Side-chain choices for an antibody Fv against an arsenic resistance regulator

A surface rich in arginine and lysine poses an awkward chemical problem. Each of these side chains has a charged tip that is costly to remove from water and a hydrocarbon stem that can be buried, so a binder has to accommodate both. The site here was such a surface, on an arsenic resistance transcriptional regulator from Gammaproteobacteria.

Target sequence: MSDALNPAELFKALADETRSRIALLVTREGELCVCELTAALGQSQPKISRHLALLRSCGLLADRRQGQWIYYRLHPQLSPWVTTLLQDTLEANSSWLQADLQRLQTMADRPVRCC

Starting Fv: VH: EVQLVESGGGLVQPGGSLRLSCAASGFTFSDYNMNWVRQAPGKGLEWVGEIQSGSRFYTTHYAESVKGRFTISRDDSKNSLYLQMNSLKTEDTAVYYCAREPLEELTEDDPSIREFPWGQGTTVTVSS VL: DIVMTQTPLSLSVTPGQPASISCKSSQSLEIDPDLQILNWVLQKPGQSPQRLIYEGTNRDSGVPDRFSGSGSGTDFTLKISRVEAEDVGVYYCMQDESHLTFGQGTKLEIK

Here is the predicted structure of the unmutated complex.
């Protein structure tokens, strides 16, 4: 088993606009469920769920279940260079996510599961 | 074992109403989105509508051909899905199936969440 | 809505011979080259529909390996490597990206 996500695997996983947006949104927000990502990205839930599965299978995201909700976050065992890359990308490109974040912020039924 | 059993079909006149039920067993009904699909005699499958789970706020969607006339509802405490059909037309004659939508969030090791079970169907005939 | 178009609409096959069914969607169903939001459904005579293939290529539990799905984007194919008598019925492609939308169906018969 590989001990860490290598650069080729990471770049392959992020070579998609939807997956890149998901990764950056999760980096910014900490955790998001499928319904929050669907609202933020304006895409169908089946598409979002399948992108999440790809990000989970390569080890970039981890999920946790709390009740009936599944939350996605950056994998807690990611190498620091990966988290630094995502944080730097987020900081340098915050305007790229602005419409996504606005849709997320105006979501009326946003779950509050962690507390 | 996962089971879906439709009931409530029958003969009804145009303009009439009918309520179909789908009894679910063998799984946690409240976790799943549910669909109604119909098949007119000798024809292909046609999606009628869906109702989403409570975690998706019970949102409903309908095919344009039934919008405003049909209403989908569910009662999670009774593991039951319903289709209220009003202002029925002869073109609504079909076998009506309920189907459990697979869970897209594949975080469970249980392969049954990926299954796509259908009921046996109930027949609705709309004729004078 | 996404329109699904199947060809042929009817297919008559000698047992043991291959069969191929084409499906075209009006919009791309691709998430990744190996992940298409495209399903194949079989309705055997007198039975309810049952899914055979999901996500373009994955066989459901209990589906024989003579069934295979392929294709990407807007063009998809279901292949049966050796048709058997129990394979008769109507085959539908179905997208589940946005509601459920079915192709017209392909009736498979044995010669």
């Amino acid at each position: 088993m590989s001990d860490a996500l290598n650069p080729a695997e990471l770049f392959k996983a992020l070579a998609d606009e939807t997956r890149s947006r998901i990764a950056l949104l999760v980096t910014r927000e900490g955790e998001l469920c499928v319904c929050e990502l669907t609202a933020a990205l304006g895409q169908s839930q089946p598409k979002i769920s399948r992108h999440l599965a790809l990000l989970r299978s390569c080890g970039l995201l981890a999920d946790r279940r709390q009740g009936q909700w599944i939350y996605y976050r950056l994998h807690p065992q990611l190498s620091p260079w990966v988290t630094t890359l995502l944080q730097d990308t987020l900081e340098a490109n915050s305007s790229w996510l602005q419409a996504d974040l606005q849709r997320l912020q105006t979501m009326a039924d946003r779950p509050v599961r962690c507390c | 074992e996962v089971q879906l059993v439709e009931s409530g079909g029958g003969l009804v006149q145009p303009g009439g109403s009918l309520r179909l039920s789908c009894a679910a067993s063998g799984f946690t009904f409240s976790d799943y989105n549910m669909n109604w699909v119909r098949q007119a005699p000798g024809k292909g499958l046609e999606w009628v509508g869906e109702i989403q789970s409570g975690s998706r706020f019970y949102t409903t969607h309908y095919a344009e051909s039934v919008k405003g006339r049909f209403t989908i509802s569910r009662d999670d405490s009774k593991n039951s899905l319903y289709l209220q059909m009003n202002s029925l037309k002869t073109e609504d004659t079909a076998v009506y199936y309920c189907a459990r939508e697979p869970l897209e969030e594949l975080t469970e090791d249980d392969p049954s969440i990926r299954e796509f079970p259908w009921g046996q169907g109930t027949t609705v005939t709309v004729s004078s | 809505d996404i329109v699904m178009t199947q060809t042929p609409l009817s297919l008559s096959v000698t047992p043991g011979q291959p069969a191929s069914i084409s499906c075209k969607s009006s919009q791309s169903l691709e998430i990744d080259p190996d992940l298409q939001i495209l399903n194949w459904v079989l309705q055997k005579p007198g039975q309810s529909p049952q899914r055979l293939i999901y996500e373009g290529t994955n066989r459901d539990s209990g589906v024989p390996d003579r069934f295979s799905g392929s294709g990407s984007g807007t063009d998809f194919t279901l292949k049966i490597s050796r048709v058997e008598a129990e394979d008769v019925g109507v085959y539908y492609c179905m997208q589940d990206e946005s509601h459920l939308t079915f192709g017209q169906g392909t009736k498979l018969e044995i010669k």

All structures and outcomes below were predicted by a model, and none was checked at the bench. HC and LC mark the antibody's heavy and light chains, numbered sequentially along each chain. Each step was made on the best design so far, called the template, and compared with it.

Step 1 was LC I37M, in CDR-L1, and predicted affinity rose sharply. Isoleucine had rested against target K47 and R50. Methionine kept those contacts and also reached target P46. Its longer, unbranched side chain probably followed this helical surface better, covering the proline ring as well as the stems of the basic residues. The edit went into the template.

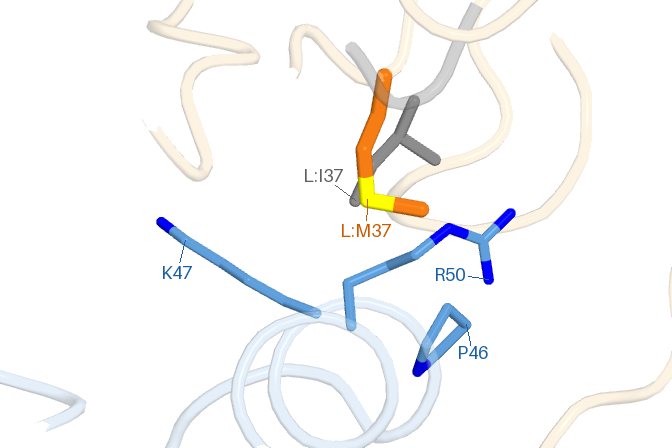
LC I37M beside target P46, K47 and R50, with the old side chain in gray, the new one in orange and target residues in blue. Throughout, dashed lines are the polar contacts of just the one model drawn; the text counts only contacts that most of the models share.

Step 2 combined HC D109E with LC I31M, and the variant was predicted to bind more weakly. In CDR-H3, the aspartate had formed a salt bridge with target R56, whereas glutamate found no steady partner despite carrying the same charge. In CDR-L1, methionine still touched target K47 and H51 but lost isoleucine's contact with target R50 and the backbone hydrogen bond to target R19. Other CDR-H3 packing also loosened, although HC S55 gained a backbone hydrogen bond. Either edit could have been responsible, and neither was kept.

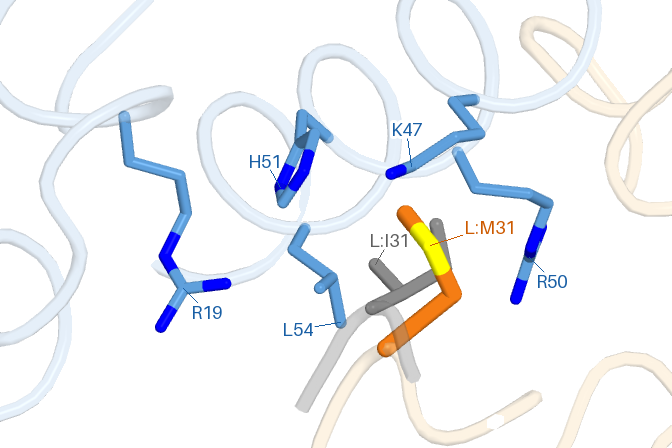
LC I31M with target R19, K47, R50, H51 and L54.

Step 3 paired HC Q52H with LC I31Y, which made the Fv far less likely to bind, by the model. The CDR-H2 glutamine had only grazed target Q45, while the isoleucine had sat against target K47, R50 and H51. The variant could not be placed reliably on the target, so there were no new contacts to interpret. Crowding by the tyrosine ring was plausible, but the histidine could not be ruled out. The template stayed as it was.

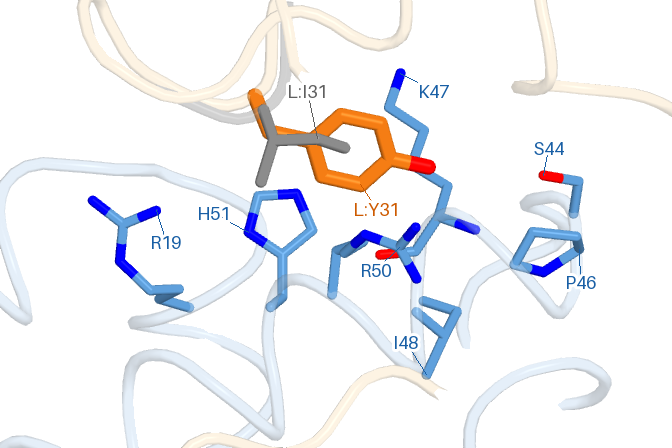
LC I31Y, overlaid on the template's pose, near target R19, K47, R50 and H51.

Step 4, HC S55T in CDR-H2, left predicted affinity about the same. Serine and threonine both lay against target Q68, and the extra methyl group apparently found nothing useful to cover. Serine was retained.

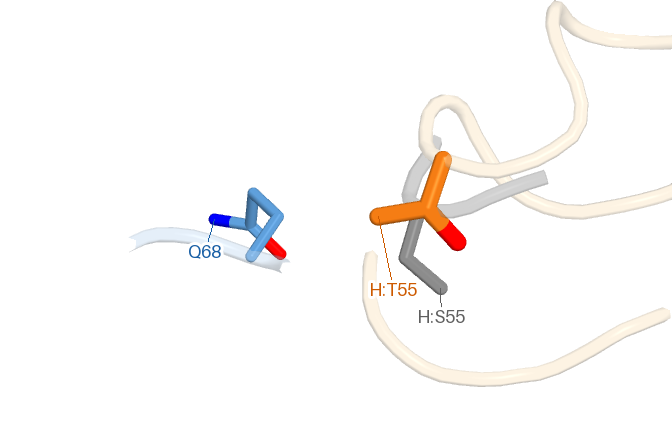
HC S55T next to target Q68.

With HC E105D in step 5, predicted affinity fell. This CDR-H3 glutamate had lain along target V34 and I70 and hydrogen-bonded to target Y72. Aspartate, a methylene shorter, instead formed a salt bridge with target R56 and sat close to the like charge of target D63. Next door, HC L106 lost its backbone hydrogen bond to target R56, and HC T107 came away from target D63. The new ion pair seemingly could not repay the repulsion and lost contacts, so glutamate stayed.

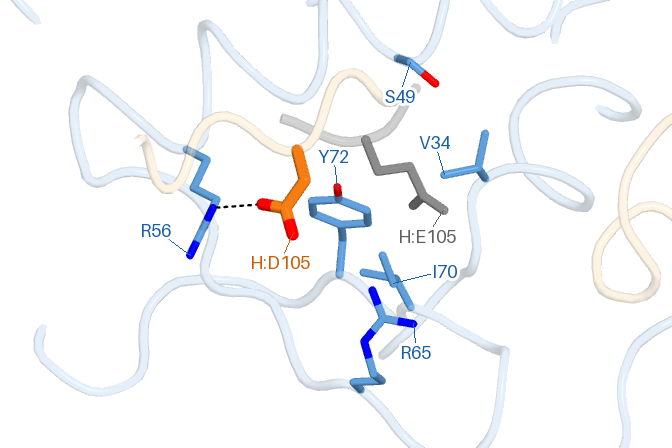
HC E105D among target V34, S49, R56, R65, I70 and Y72.

Step 6 introduced HC R56F in CDR-H2, and this design was predicted to bind more tightly. Arginine had only brushed target V34 and Q45, whereas phenylalanine settled against both and against target C35. An aromatic ring suits such a small nonpolar patch, and removing a positive charge near a basic target may also have helped. HC S55 switched from packing against target Q68 to hydrogen-bonding with its backbone. The HC L106 and T107 contacts lost in step 5 were lost here too, suggesting that they were dispensable. This variant became the template.

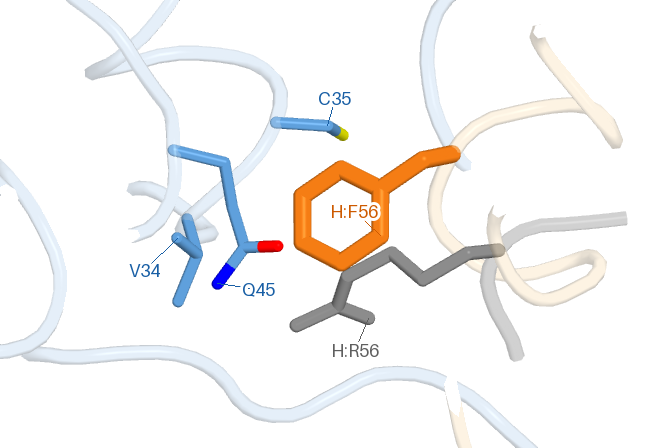
HC R56F with target V34, C35 and Q45.

Step 7 made HC S55R and LC D32P together, with no clear change in predicted binding. The arginine made a backbone hydrogen bond with target Q68 and extended over target W69 and I70. In CDR-L1, proline replaced the aspartate's salt bridge to target R19 with a backbone hydrogen bond and no longer touched target L54. Neighboring LC I31 and L35 also lost contacts. A gain in one loop may have cancelled a loss in the other, but the edits were not tried separately. Both were set aside.

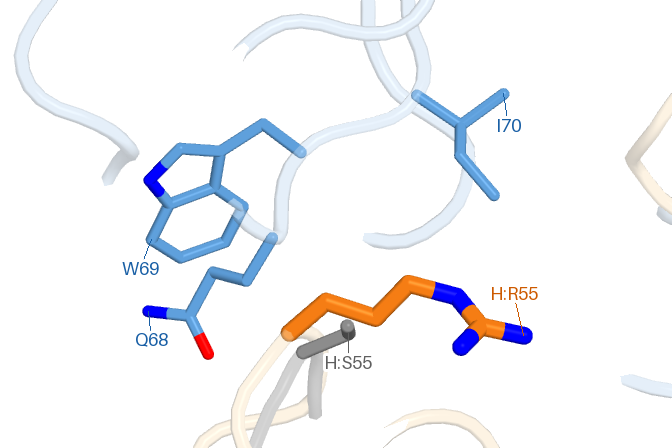
HC S55R alongside target Q68, W69 and I70.

In step 8, HC N33L plus LC D32N gave a design about as likely to bind as the template, by the model. In CDR-H1, leucine exchanged asparagine's hydrogen bond to target Q45 for nonpolar contact with target P46. LC N32 stayed against target L54 and held target R19 through a hydrogen bond in place of the salt bridge. HC E104 also lost its salt bridge to target R50. These trades appeared to balance, and the template was unchanged.

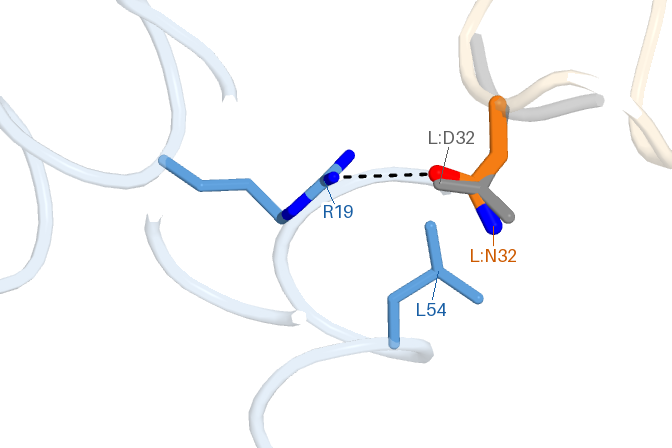
LC D32N with target R19 and L54.

Step 9 was LC E55Y, in CDR-L2, and the result was predicted to bind more weakly. Glutamate had formed a salt bridge with target R50, while tyrosine merely leaned on it. That arginine was already flanked by nonpolar CDR-L1 side chains, so it probably needed a countercharge more than further cover. The edit was dropped.

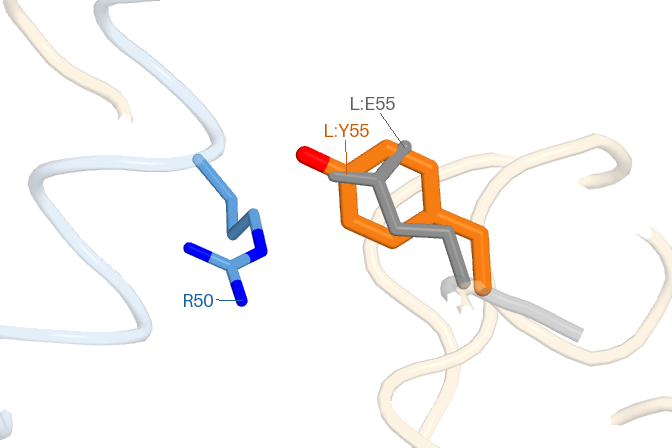
LC E55Y next to target R50.

Step 10, LC M37Y, sent predicted affinity down steeply. Tyrosine still touched target K47 and R50 but missed target P46. LC I31 also lost its packing against target K47 and H51, and LC L35 parted from target R50, although HC L106 regained its backbone hydrogen bond. The rigid, bulky ring probably disturbed the seating of CDR-L1. Methionine remained.

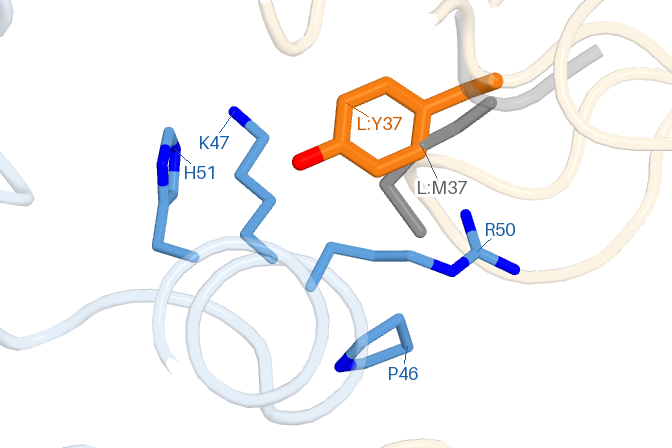
LC M37Y with target P46, K47, R50 and H51.

After LC I31V in step 11, predicted affinity was essentially unchanged. Valine preserved the backbone hydrogen bond to target R19 and the packing against target R50 and H51, giving up only target K47. A smaller beta-branched residue thus seemed adequate, but it offered no advantage and isoleucine was kept.

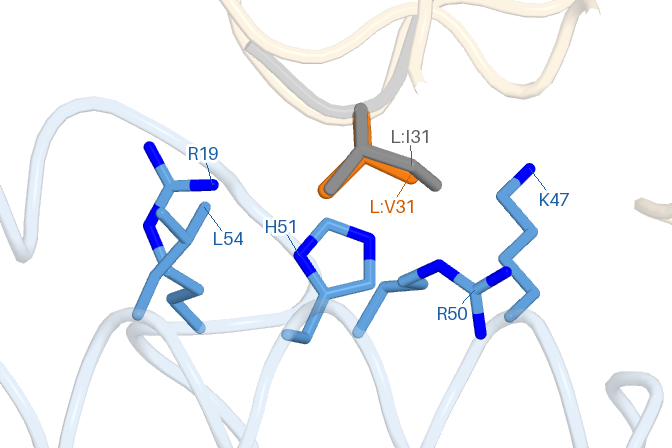
LC I31V among target R19, K47, R50, H51 and L54.

Step 12 tried LC M37Q, and the model judged the Fv less likely to bind. Glutamine kept contact with target R50 but lost target P46 and K47. It is close to methionine in length, so reach alone was apparently insufficient: a polar amide is a poorer match than a thioether for a proline ring and a lysine stem. The template again kept methionine.

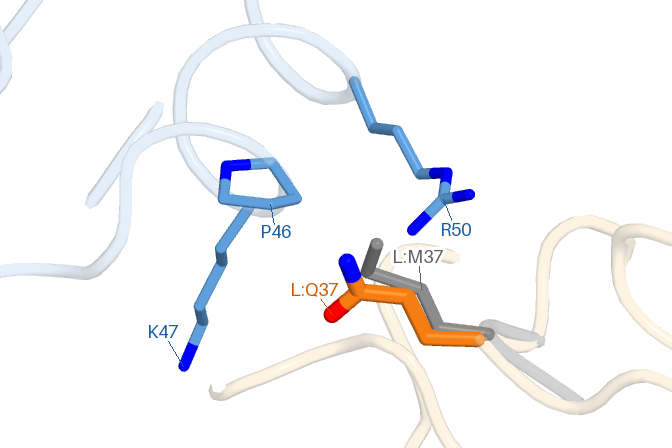
LC M37Q beside target P46, K47 and R50.

Step 13 placed HC D31W and HC N33E in CDR-H1, and predicted affinity fell. Tryptophan lay against target R65 but could not replace the aspartate's salt bridge to it. Glutamate hardly engaged target Q45, to which asparagine had hydrogen-bonded. Farther away, the HC E104 salt bridge to target R50 and the LC I31 backbone bond to target R19 disappeared, while the HC L106 backbone bond returned. Lost polar pairing was a reasonable explanation, though it could not be assigned to either edit alone. Neither was carried forward.

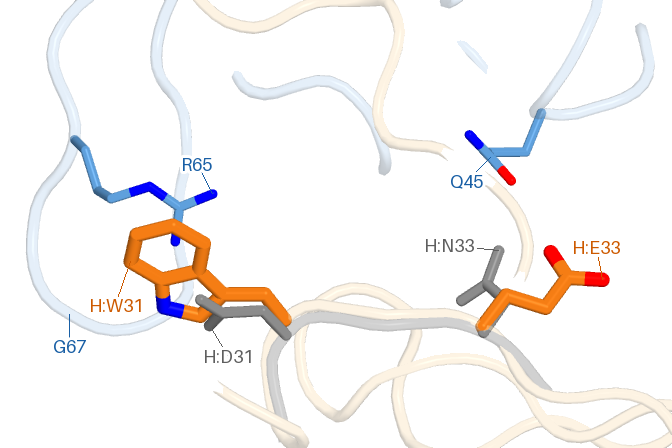
HC D31W and HC N33E with target Q45, R65 and G67.

Step 14 combined HC N33L with HC T107P, and the pair was predicted to bind more tightly. Leucine again gave up the hydrogen bond to target Q45 and met target P46. In CDR-H3, threonine had scarcely reached target D63, whereas proline fitted against both target R56 and D63 and may have stiffened the loop. HC S55 returned to packing against target Q68. Since HC N33L had been part of a neutral pair in step 8, proline was a tempting explanation, but LC D32N could have masked a benefit there. Both edits were kept.

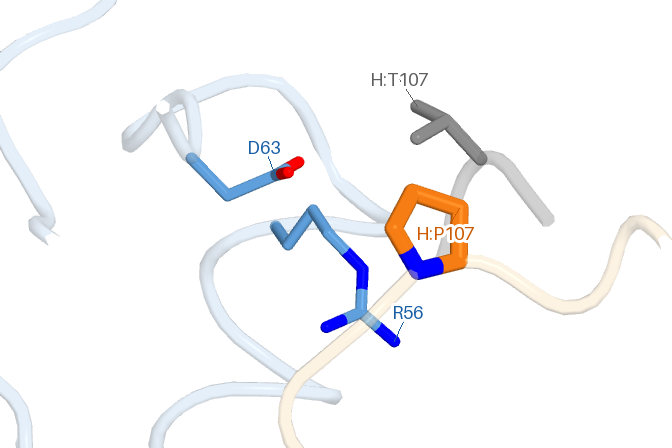
HC T107P with target R56 and D63.

The best design overall carried LC I37M, HC R56F, HC N33L and HC T107P. It was predicted to bind far more tightly than the start, and its interface was modelled with confidence.

Final Fv: VH: EVQLVESGGGLVQPGGSLRLSCAASGFTFSDYLMNWVRQAPGKGLEWVGEIQSGSFFYTTHYAESVKGRFTISRDDSKNSLYLQMNSLKTEDTAVYYCAREPLEELPEDDPSIREFPWGQGTTVTVSS VL: DIVMTQTPLSLSVTPGQPASISCKSSQSLEIDPDLQMLNWVLQKPGQSPQRLIYEGTNRDSGVPDRFSGSGSGTDFTLKISRVEAEDVGVYYCMQDESHLTFGQGTKLEIK

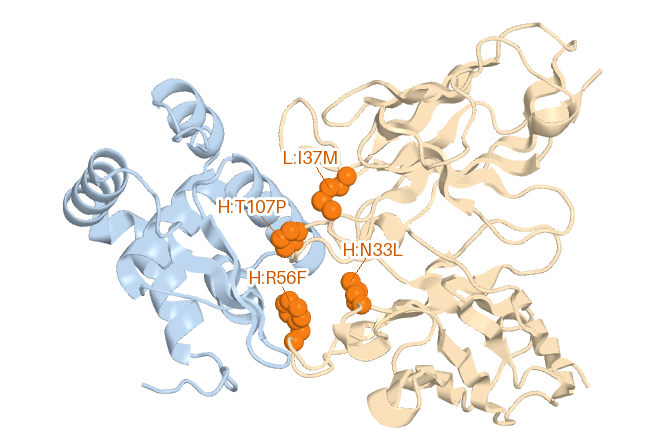
The whole final complex, with the target in pale blue, the binder in pale orange and side chains that differ from the start as orange spheres.

Taken together, the predictions favored fitted nonpolar side chains, with acidic partners for the target's positive charges. The clearest preferences were flexible methionine at LC 37, spanning target P46, K47 and R50, and phenylalanine at HC 56, over target V34 and C35. Leucine at HC 33 and proline at HC 107 were favored as a pair. Glutamate was preferred at LC 55 to pair with target R50, and at HC 105 to reach target V34, I70 and Y72. Aspartates at HC 31 and LC 32 remained paired with target R65 and R19, though neither was tested alone and LC 32 was replaced in neutral pairs. Isoleucine or valine served at LC 31, and HC 55 was tolerant.

The predictions argued against a bulky ring or polar amide at LC 37, a shorter acid at HC 105, and an aromatic in place of the charge at LC 55. Longer or bulkier residues at LC 31 and tryptophan at HC 31 also looked best avoided, with less certainty because each came with a second edit.